Designing a minibinder for a Gfo/Idh/MocA-like oxidoreductase domain

The binder covers a largely hydrophobic surface, assembled from strands, loops and helices, on a Gfo/Idh/MocA-like oxidoreductase N-terminal domain-containing protein from Bacteroidota.

Target sequence: MNQILNVGLASFGMSGRVFHAPFIANHSFFKLYAIVERSNNYSREKYPQSKLYRSFDELLNDEAIDLIVVNTPVQTHYDFAKKALLHKKMYWLKNHLPQMATKPKNSIN

Starting binder, 74 residues: MTEREKIYKESLKEAVEIYKEKGFSKNEIGKYVLAAAPLFKEEGLSDDFDEDDYKKARKIGNEVLDEVLEEEEN

Modelled complex:
Amino acid sequence: MNQILNVGLASFGMSGRVFHAPFIANHSFFKLYAIVERSNNYSREKYPQSKLYRSFDELLNDEAIDLIVVNTPVQTHYDFAKKALLHKKMYWLKNHLPQMATKPKNSIN
Amino acid sequence: MTEREKIYKESLKEAVEIYKEKGFSKNEIGKYVLAAAPLFKEEGLSDDFDEDDYKKARKIGNEVLDEVLEEEEN
């Protein structure tokens, strides 16, 4: 029996809407469990059964989430990947292959 | 092997080593590796990702799993 990985999507921008959400929702290994939208509700039309969170921290604190897709701006990748590992979650970095992000020179801090 | 494939394999290997060290199960890591296949085609998200690209990514993923999780004798 296949175990399903619960996936949290850290952003619902163009790549999240066009690629990440459809790929995850239709893949037999995954469940699109949660989506972060800081101020919009666009995900409710196609993914009403996913949880809507307003921050990355809410993904981190949900014990049911196994994998976080970090599809946010590149300057957040290092911090978000580090936090995901501290909460015992796997992660994917948009526009980077699956590894620890290099610490950015121009972090948003 | 193309430069993009080489970078993909090296990055995937690093991630799998980290997850192994952190105590993730082989099954969890295996599913993670399979999920990485579409990210191999990052620039062309879904618009030109074909069956051959998916086969290449899956093959690389299996190589990484064998090399990192099953480094037994040959």

All structures here are computed, and every effect on binding is inferred from those models rather than measured. Mutations are always in the binder. Each candidate is built on and compared with the template, the best design so far, which changes only where stated.

1. What is the verdict on p.Tyr19Phe? No real change in predicted binding. In the first helix, phenylalanine keeps tyrosine's packing against target Leu85, Met90 and Tyr91 but cannot hydrogen-bond to the Tyr91 backbone. Binder Tyr32 picks up that bond, perhaps compensating.

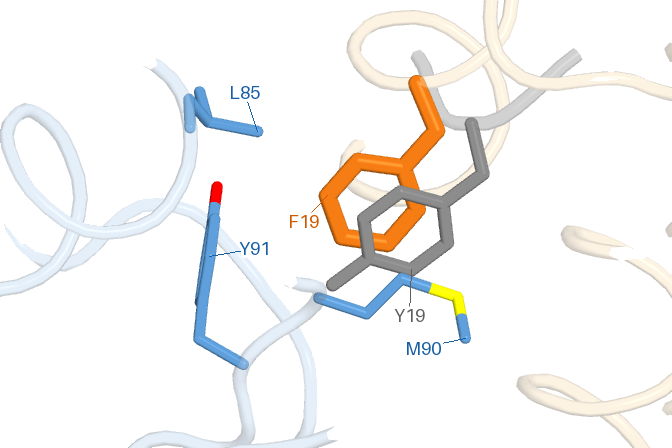
Mutation p.Tyr19Phe beside Leu85, Met90 and Tyr91, with old side chains gray, new ones orange and target residues blue. The close-ups each come from a single predicted structure, whose polar contacts are dashed; the description keeps to bonds found in a majority of the models.

2. Is p.Asn27Arg/p.Glu28Leu affinity-enhancing, affinity-reducing or neutral? Neutral, by prediction. Before and after, these second-helix positions only graze target Gln3 and Met90, respectively, so their chemistry probably counts for little.

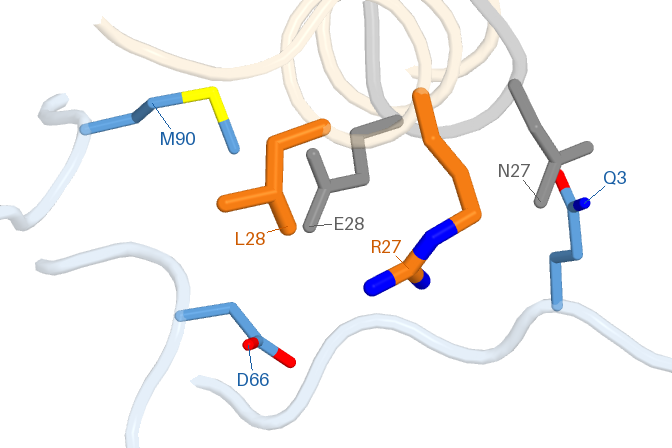
Mutations p.Asn27Arg/p.Glu28Leu with target Gln3, Asp66 and Met90.

3. Which way does p.Ser11Leu/p.Tyr32Leu shift affinity? Downward, by prediction, with no reliable binding arrangement. In the template, Ser11 hydrogen-bonds to target Gln99, while Tyr32 lies against target Leu67, Met90 and Trp92. Leucine offers neither a hydroxyl nor a broad ring, so either replacement could be responsible.

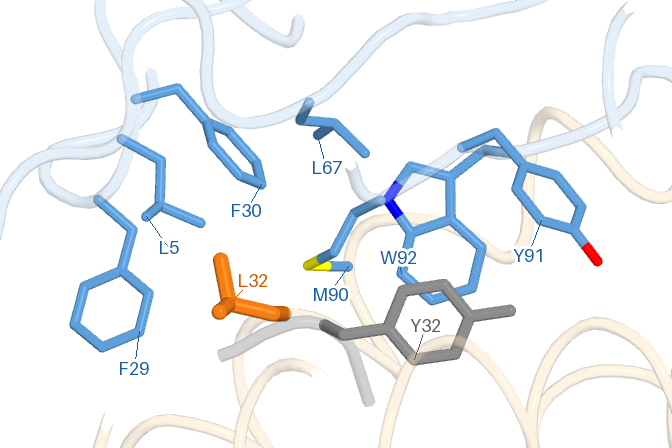
Mutation p.Tyr32Leu with target residues including Leu67, Met90 and Trp92.

4. Is p.Glu42Leu bad news for binding? No, predicted binding rises, and this becomes the template. Glutamate in the second helix hardly reaches target Asn95, whereas leucine settles against target Phe19, His20 and Phe23 as the binder shifts. Covering these rings with a nonpolar group seems to outweigh the hydrogen bonds lost at binder Ser11 and Lys31.

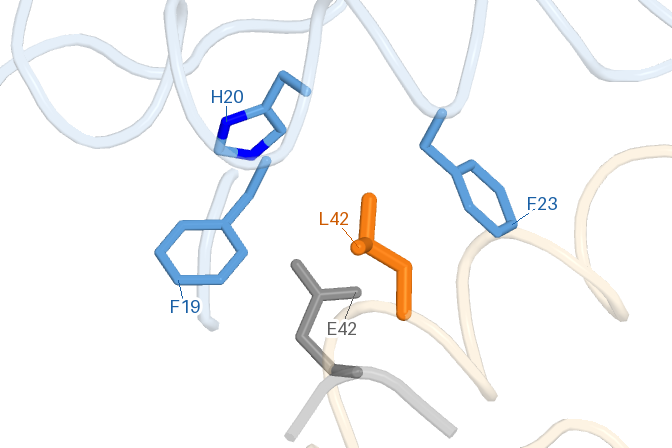
Mutation p.Glu42Leu beside target Phe19, His20 and Phe23, with the old binder overlaid on the new pose.

5. Is p.Tyr19Phe favorable or unfavorable on this template? Unfavorable, in the model. The ring still meets target Leu85, Met90 and Tyr91, but this time binder Tyr32 does not replace the lost backbone hydrogen bond, which may explain the difference.

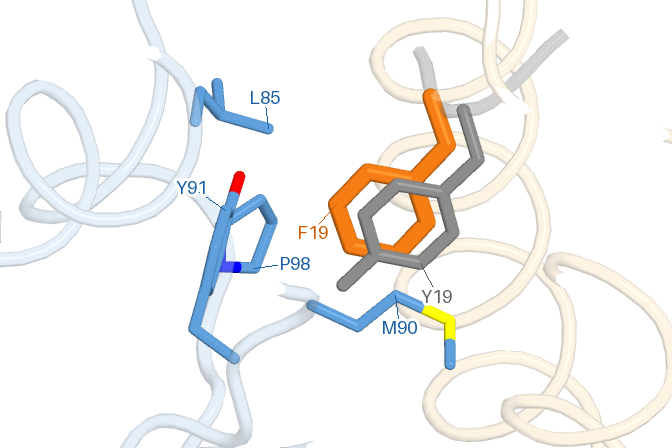
Mutation p.Tyr19Phe with target Leu85, Met90, Tyr91 and Pro98.

6. What is the verdict on p.Tyr8Leu/p.Glu43Ala? Much weaker predicted binding, without a dependable pose. The template's Tyr8 only brushes target Leu97, but its Glu43 hydrogen-bonds to target Trp92 and the Asn95 backbone. Alanine's side chain can do neither, making it the likelier cause, though it is not tested alone.

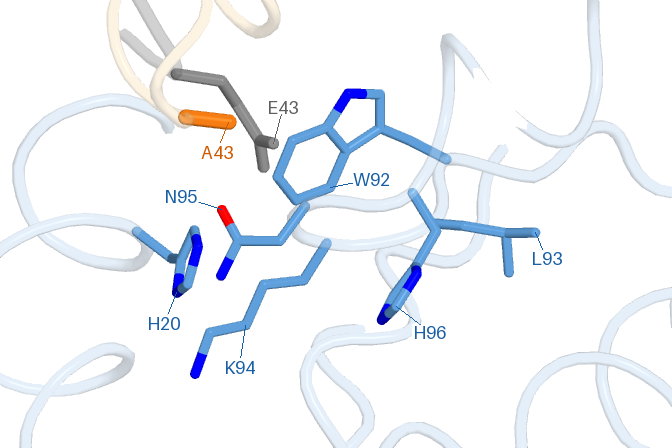
Mutation p.Glu43Ala with target residues including Trp92, Lys94 and Asn95.

7. How would you classify p.Tyr19Arg? As strongly affinity-reducing in the prediction, which finds no convincing placement. A flexible, charged side chain is presumably a poor substitute for the ring lying against target Leu85, Met90 and Tyr91.

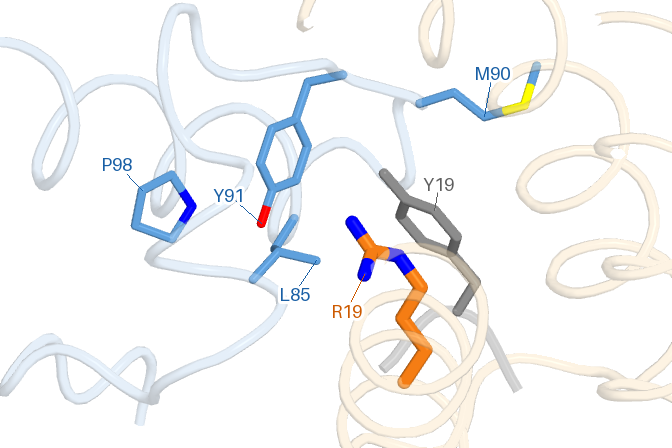
Mutation p.Tyr19Arg with target Leu85, Met90, Tyr91 and Pro98.

8. Where does p.Pro38Ile/p.Phe40Tyr move affinity? Upward, as modelled, and both mutations enter the template. Isoleucine keeps proline's contacts with target Phe23, His27, Phe29 and Phe30, and may suit the second helix better. Tyr40 rests on target His96, where phenylalanine merely skimmed target Trp92. Binder Tyr32 also gains a hydrogen bond to the target's Tyr91 backbone. Neither mutation can be credited alone.

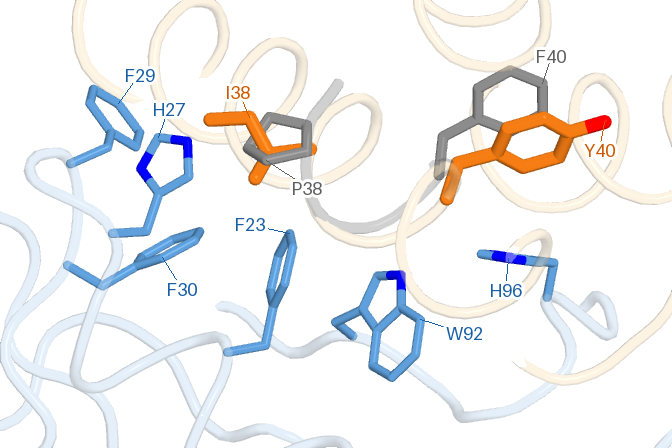
Mutations p.Pro38Ile/p.Phe40Tyr with target Phe23, His27, Phe29, Phe30, Trp92 and His96.

9. Does p.Lys22Ile hurt binding? No, the prediction is neutral. This first-helix lysine has no lasting target contact, and isoleucine only grazes target Leu85 and Lys88, probably burying too little surface to matter.

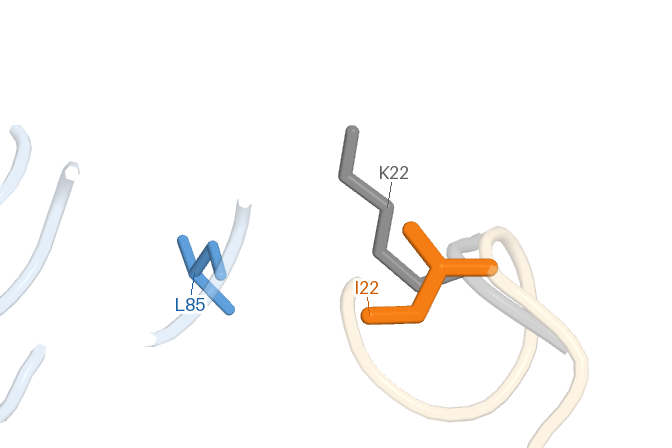
Mutation p.Lys22Ile near target Leu85.

10. Is p.Tyr19Phe/p.Asp52Glu favorable or unfavorable? Favorable, by prediction, and the template takes both. Phenylalanine preserves the packing on target Leu85, Met90 and Tyr91, and the hydroxyl may be dispensable now that binder Tyr32 bonds to the Tyr91 backbone. Position 52, in the third helix, makes no stable target contact either way. The contacts leave the gain unexplained.

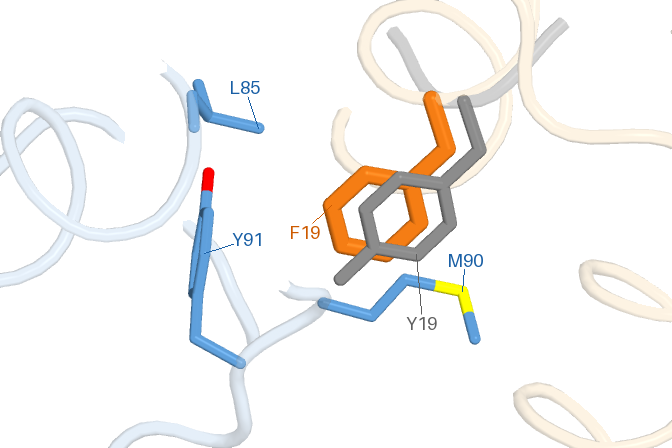
Mutation p.Tyr19Phe beside target Leu85, Met90 and Tyr91.

11. What is the verdict on p.Ala35Phe? Weaker predicted binding. Alanine sits against target Phe29 and Phe30, while the ring reaches further, to target Val7, Ile24, Leu67, Val69 and Trp92. However, binder Ile38 loses target Phe29 and binder Leu39 loses target Phe30, suggesting that the bulk displaces its neighbors.

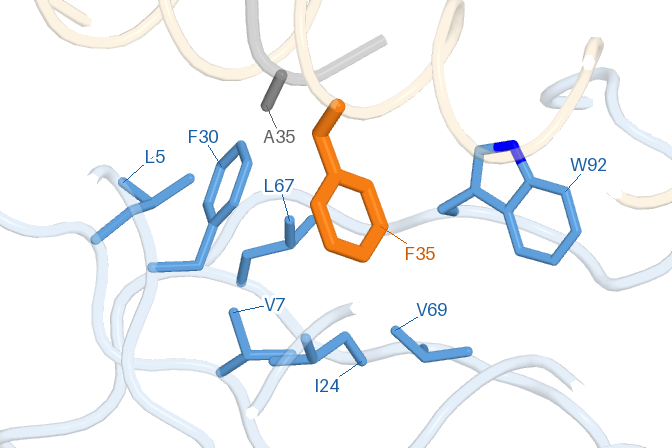
Mutation p.Ala35Phe among target residues including Ile24, Phe30, Leu67 and Trp92.

12. Does p.Lys22Ile/p.Glu73Lys enhance affinity, reduce it or neither? Neither, in the model. Position 22 trades a light touch on target Leu85 for packing on target Lys88, apparently to little effect. Position 73, in the binder's tail, stays clear of the target with either charge.

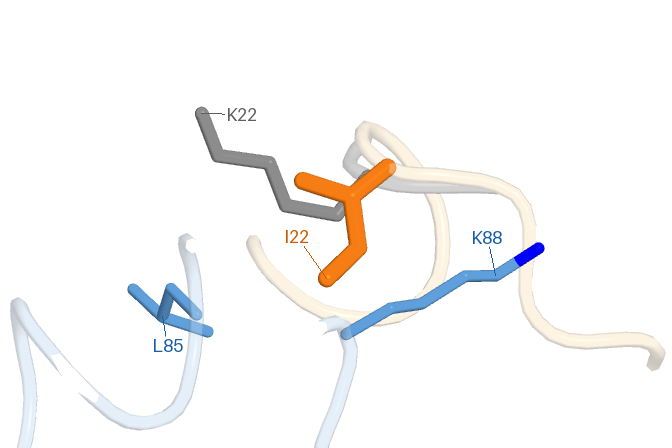
Mutation p.Lys22Ile with target Leu85 and Lys88.

13. Which direction does affinity take with p.Phe19Tyr/p.Ile38Val? It is expected to drop. Tyrosine restores its hydrogen bond to the target's Tyr91 backbone, but the shorter valine keeps target His27 and Phe30 while losing Phe23 and Phe29. That thinner packing is a plausible cause, although the mutations are not separated.

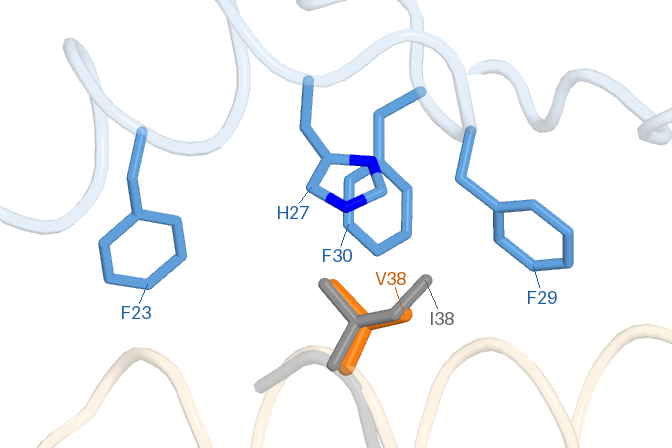
Mutation p.Ile38Val with target Phe23, His27, Phe29 and Phe30.

14. Is p.Tyr32Val/p.Glu43Gln bad news? Yes, predicted binding suffers badly. Valine retains target Leu67 and Met90 but gives up both packing and hydrogen bonding with Tyr91. Glutamine loses glutamate's bond to the target's Asn95 backbone and only skims Trp92. Both losses may contribute.

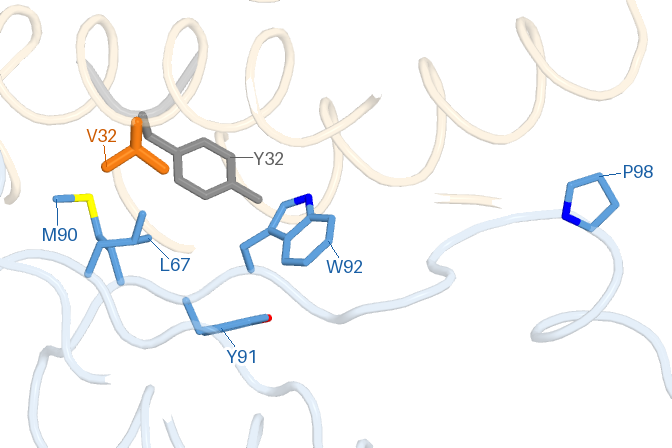
Mutation p.Tyr32Val with target residues including Leu67, Met90 and Tyr91.

15. Does p.Glu17Lys/p.Lys22Ile favor binding or work against it? Neither, as the prediction looks neutral. Position 17 in the first helix has no persistent target contact with either charge, and Ile22 again leans on target Lys88 without evident benefit.

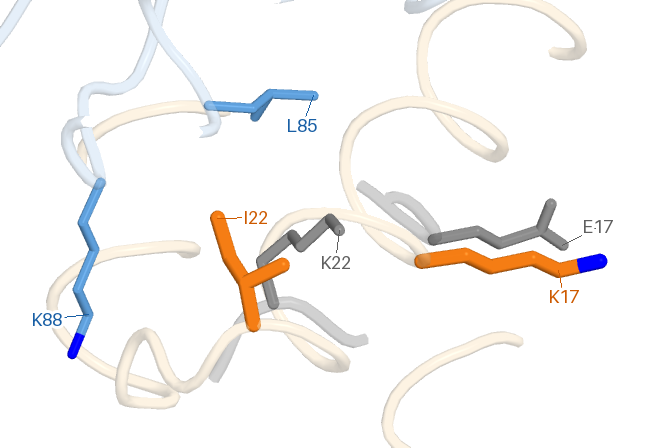
Mutations p.Glu17Lys/p.Lys22Ile with target Leu85 and Lys88.

16. What is the verdict on p.Leu34Phe/p.Leu45Met? Little change in computed binding. Phe34 keeps leucine's contact with target Phe29 and adds target Met1. In the binder's loop, Met45 reaches target Phe23, where leucine had no regular partner. These additions may be too peripheral to help.

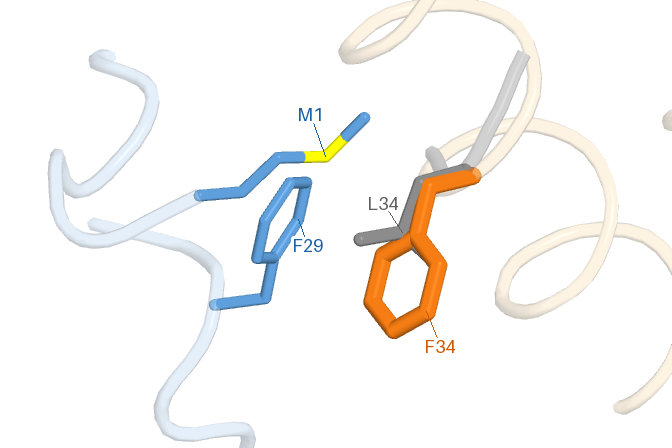
Mutation p.Leu34Phe with target Met1 and Phe29.

17. Which affinity class fits p.Tyr8Glu? Affinity-reducing, by prediction. Neither side chain holds a target contact here, so the contacts offer no explanation. The tyrosine might support the binder's own fold.

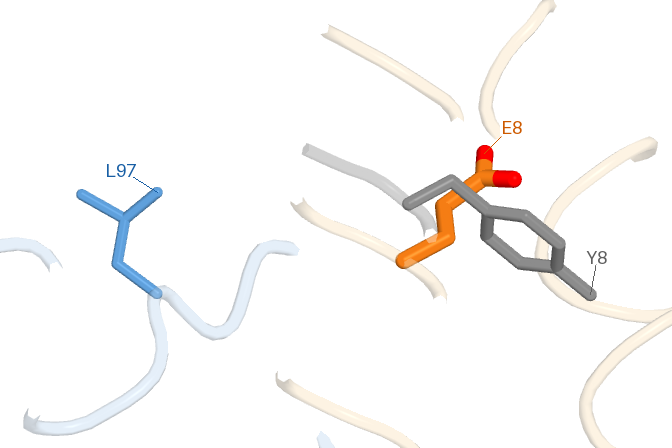
Mutation p.Tyr8Glu near target Leu97.

18. Which way does p.Gly44Asn/p.Glu73Lys send affinity? Upward, in the model, and both are carried into the template. Neither position, in the second helix or the tail, engages the target before or after. Binder Lys22 now rests on target Leu85, but it also does so with p.Tyr8Glu, so the reason remains unclear.

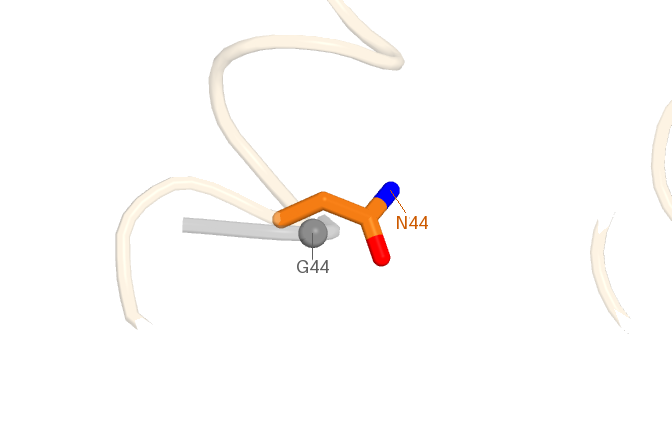
Mutation p.Gly44Asn, with no target residue close enough to draw.

19. Does p.Leu34Ile/p.Leu39Val spell trouble for binding? Yes, predicted binding falls sharply. Ile34 still meets target Phe29, but Val39 keeps only target Trp92, losing Phe30. Binder Ala35 and Leu42 also lose target Phe29 and His20, respectively. Shorter reach at 39, or branching near the helix backbone at both positions, may loosen the fit.

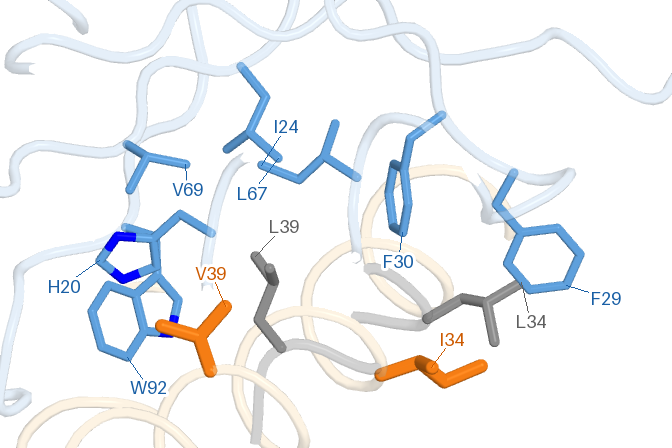
Mutations p.Leu34Ile/p.Leu39Val with target residues including Phe29, Phe30 and Trp92.

The best design overall is candidate 18, carrying p.Tyr19Phe/p.Pro38Ile/p.Phe40Tyr/p.Glu42Leu/p.Gly44Asn/p.Asp52Glu/p.Glu73Lys. It is predicted to bind far better than the starting binder, through a confidently modelled interface.

Its sequence: MTEREKIYKESLKEAVEIFKEKGFSKNEIGKYVLAAAILYKLENLSDDFDEEDYKKARKIGNEVLDEVLEEEKN

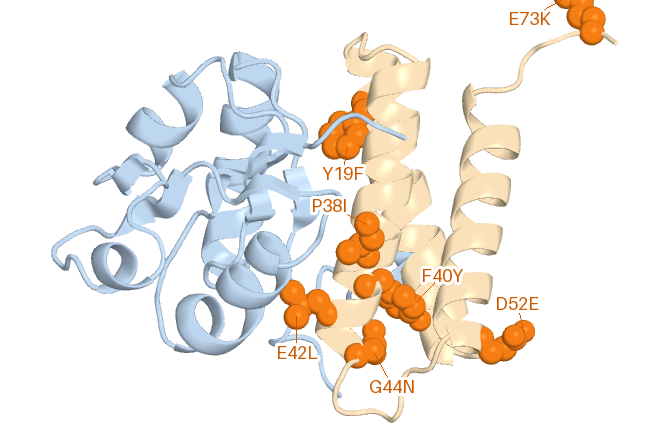
The final complex, with the target pale blue, the binder pale orange and side chains that differ from the start as orange spheres.

For this target, the predictions favor a well-fitted nonpolar face on the binder's second helix. Leu42 covers target Phe19, His20 and Phe23, and is the only gain traced to a single mutation. Ile38 and Leu39 cover the area around target Phe29, Phe30 and Trp92, alongside Leu34 and a small Ala35.

They also favor an aromatic ring at binder position 19 against target Leu85, Met90 and Tyr91, with Tyr32 and Glu43 hydrogen-bonding to the target backbone at Tyr91 and Asn95. Whether position 19 needs its hydroxyl seems to depend on the surrounding design.

The models argue against arginine at binder position 19, phenylalanine at 35 and glutamate at 8. On the evidence of paired mutations, they also discourage shortening Ile38 or Leu39 and replacing Tyr32 or Glu43. Extra hydrophobic contact at the rim, as at position 22, brings no predicted benefit.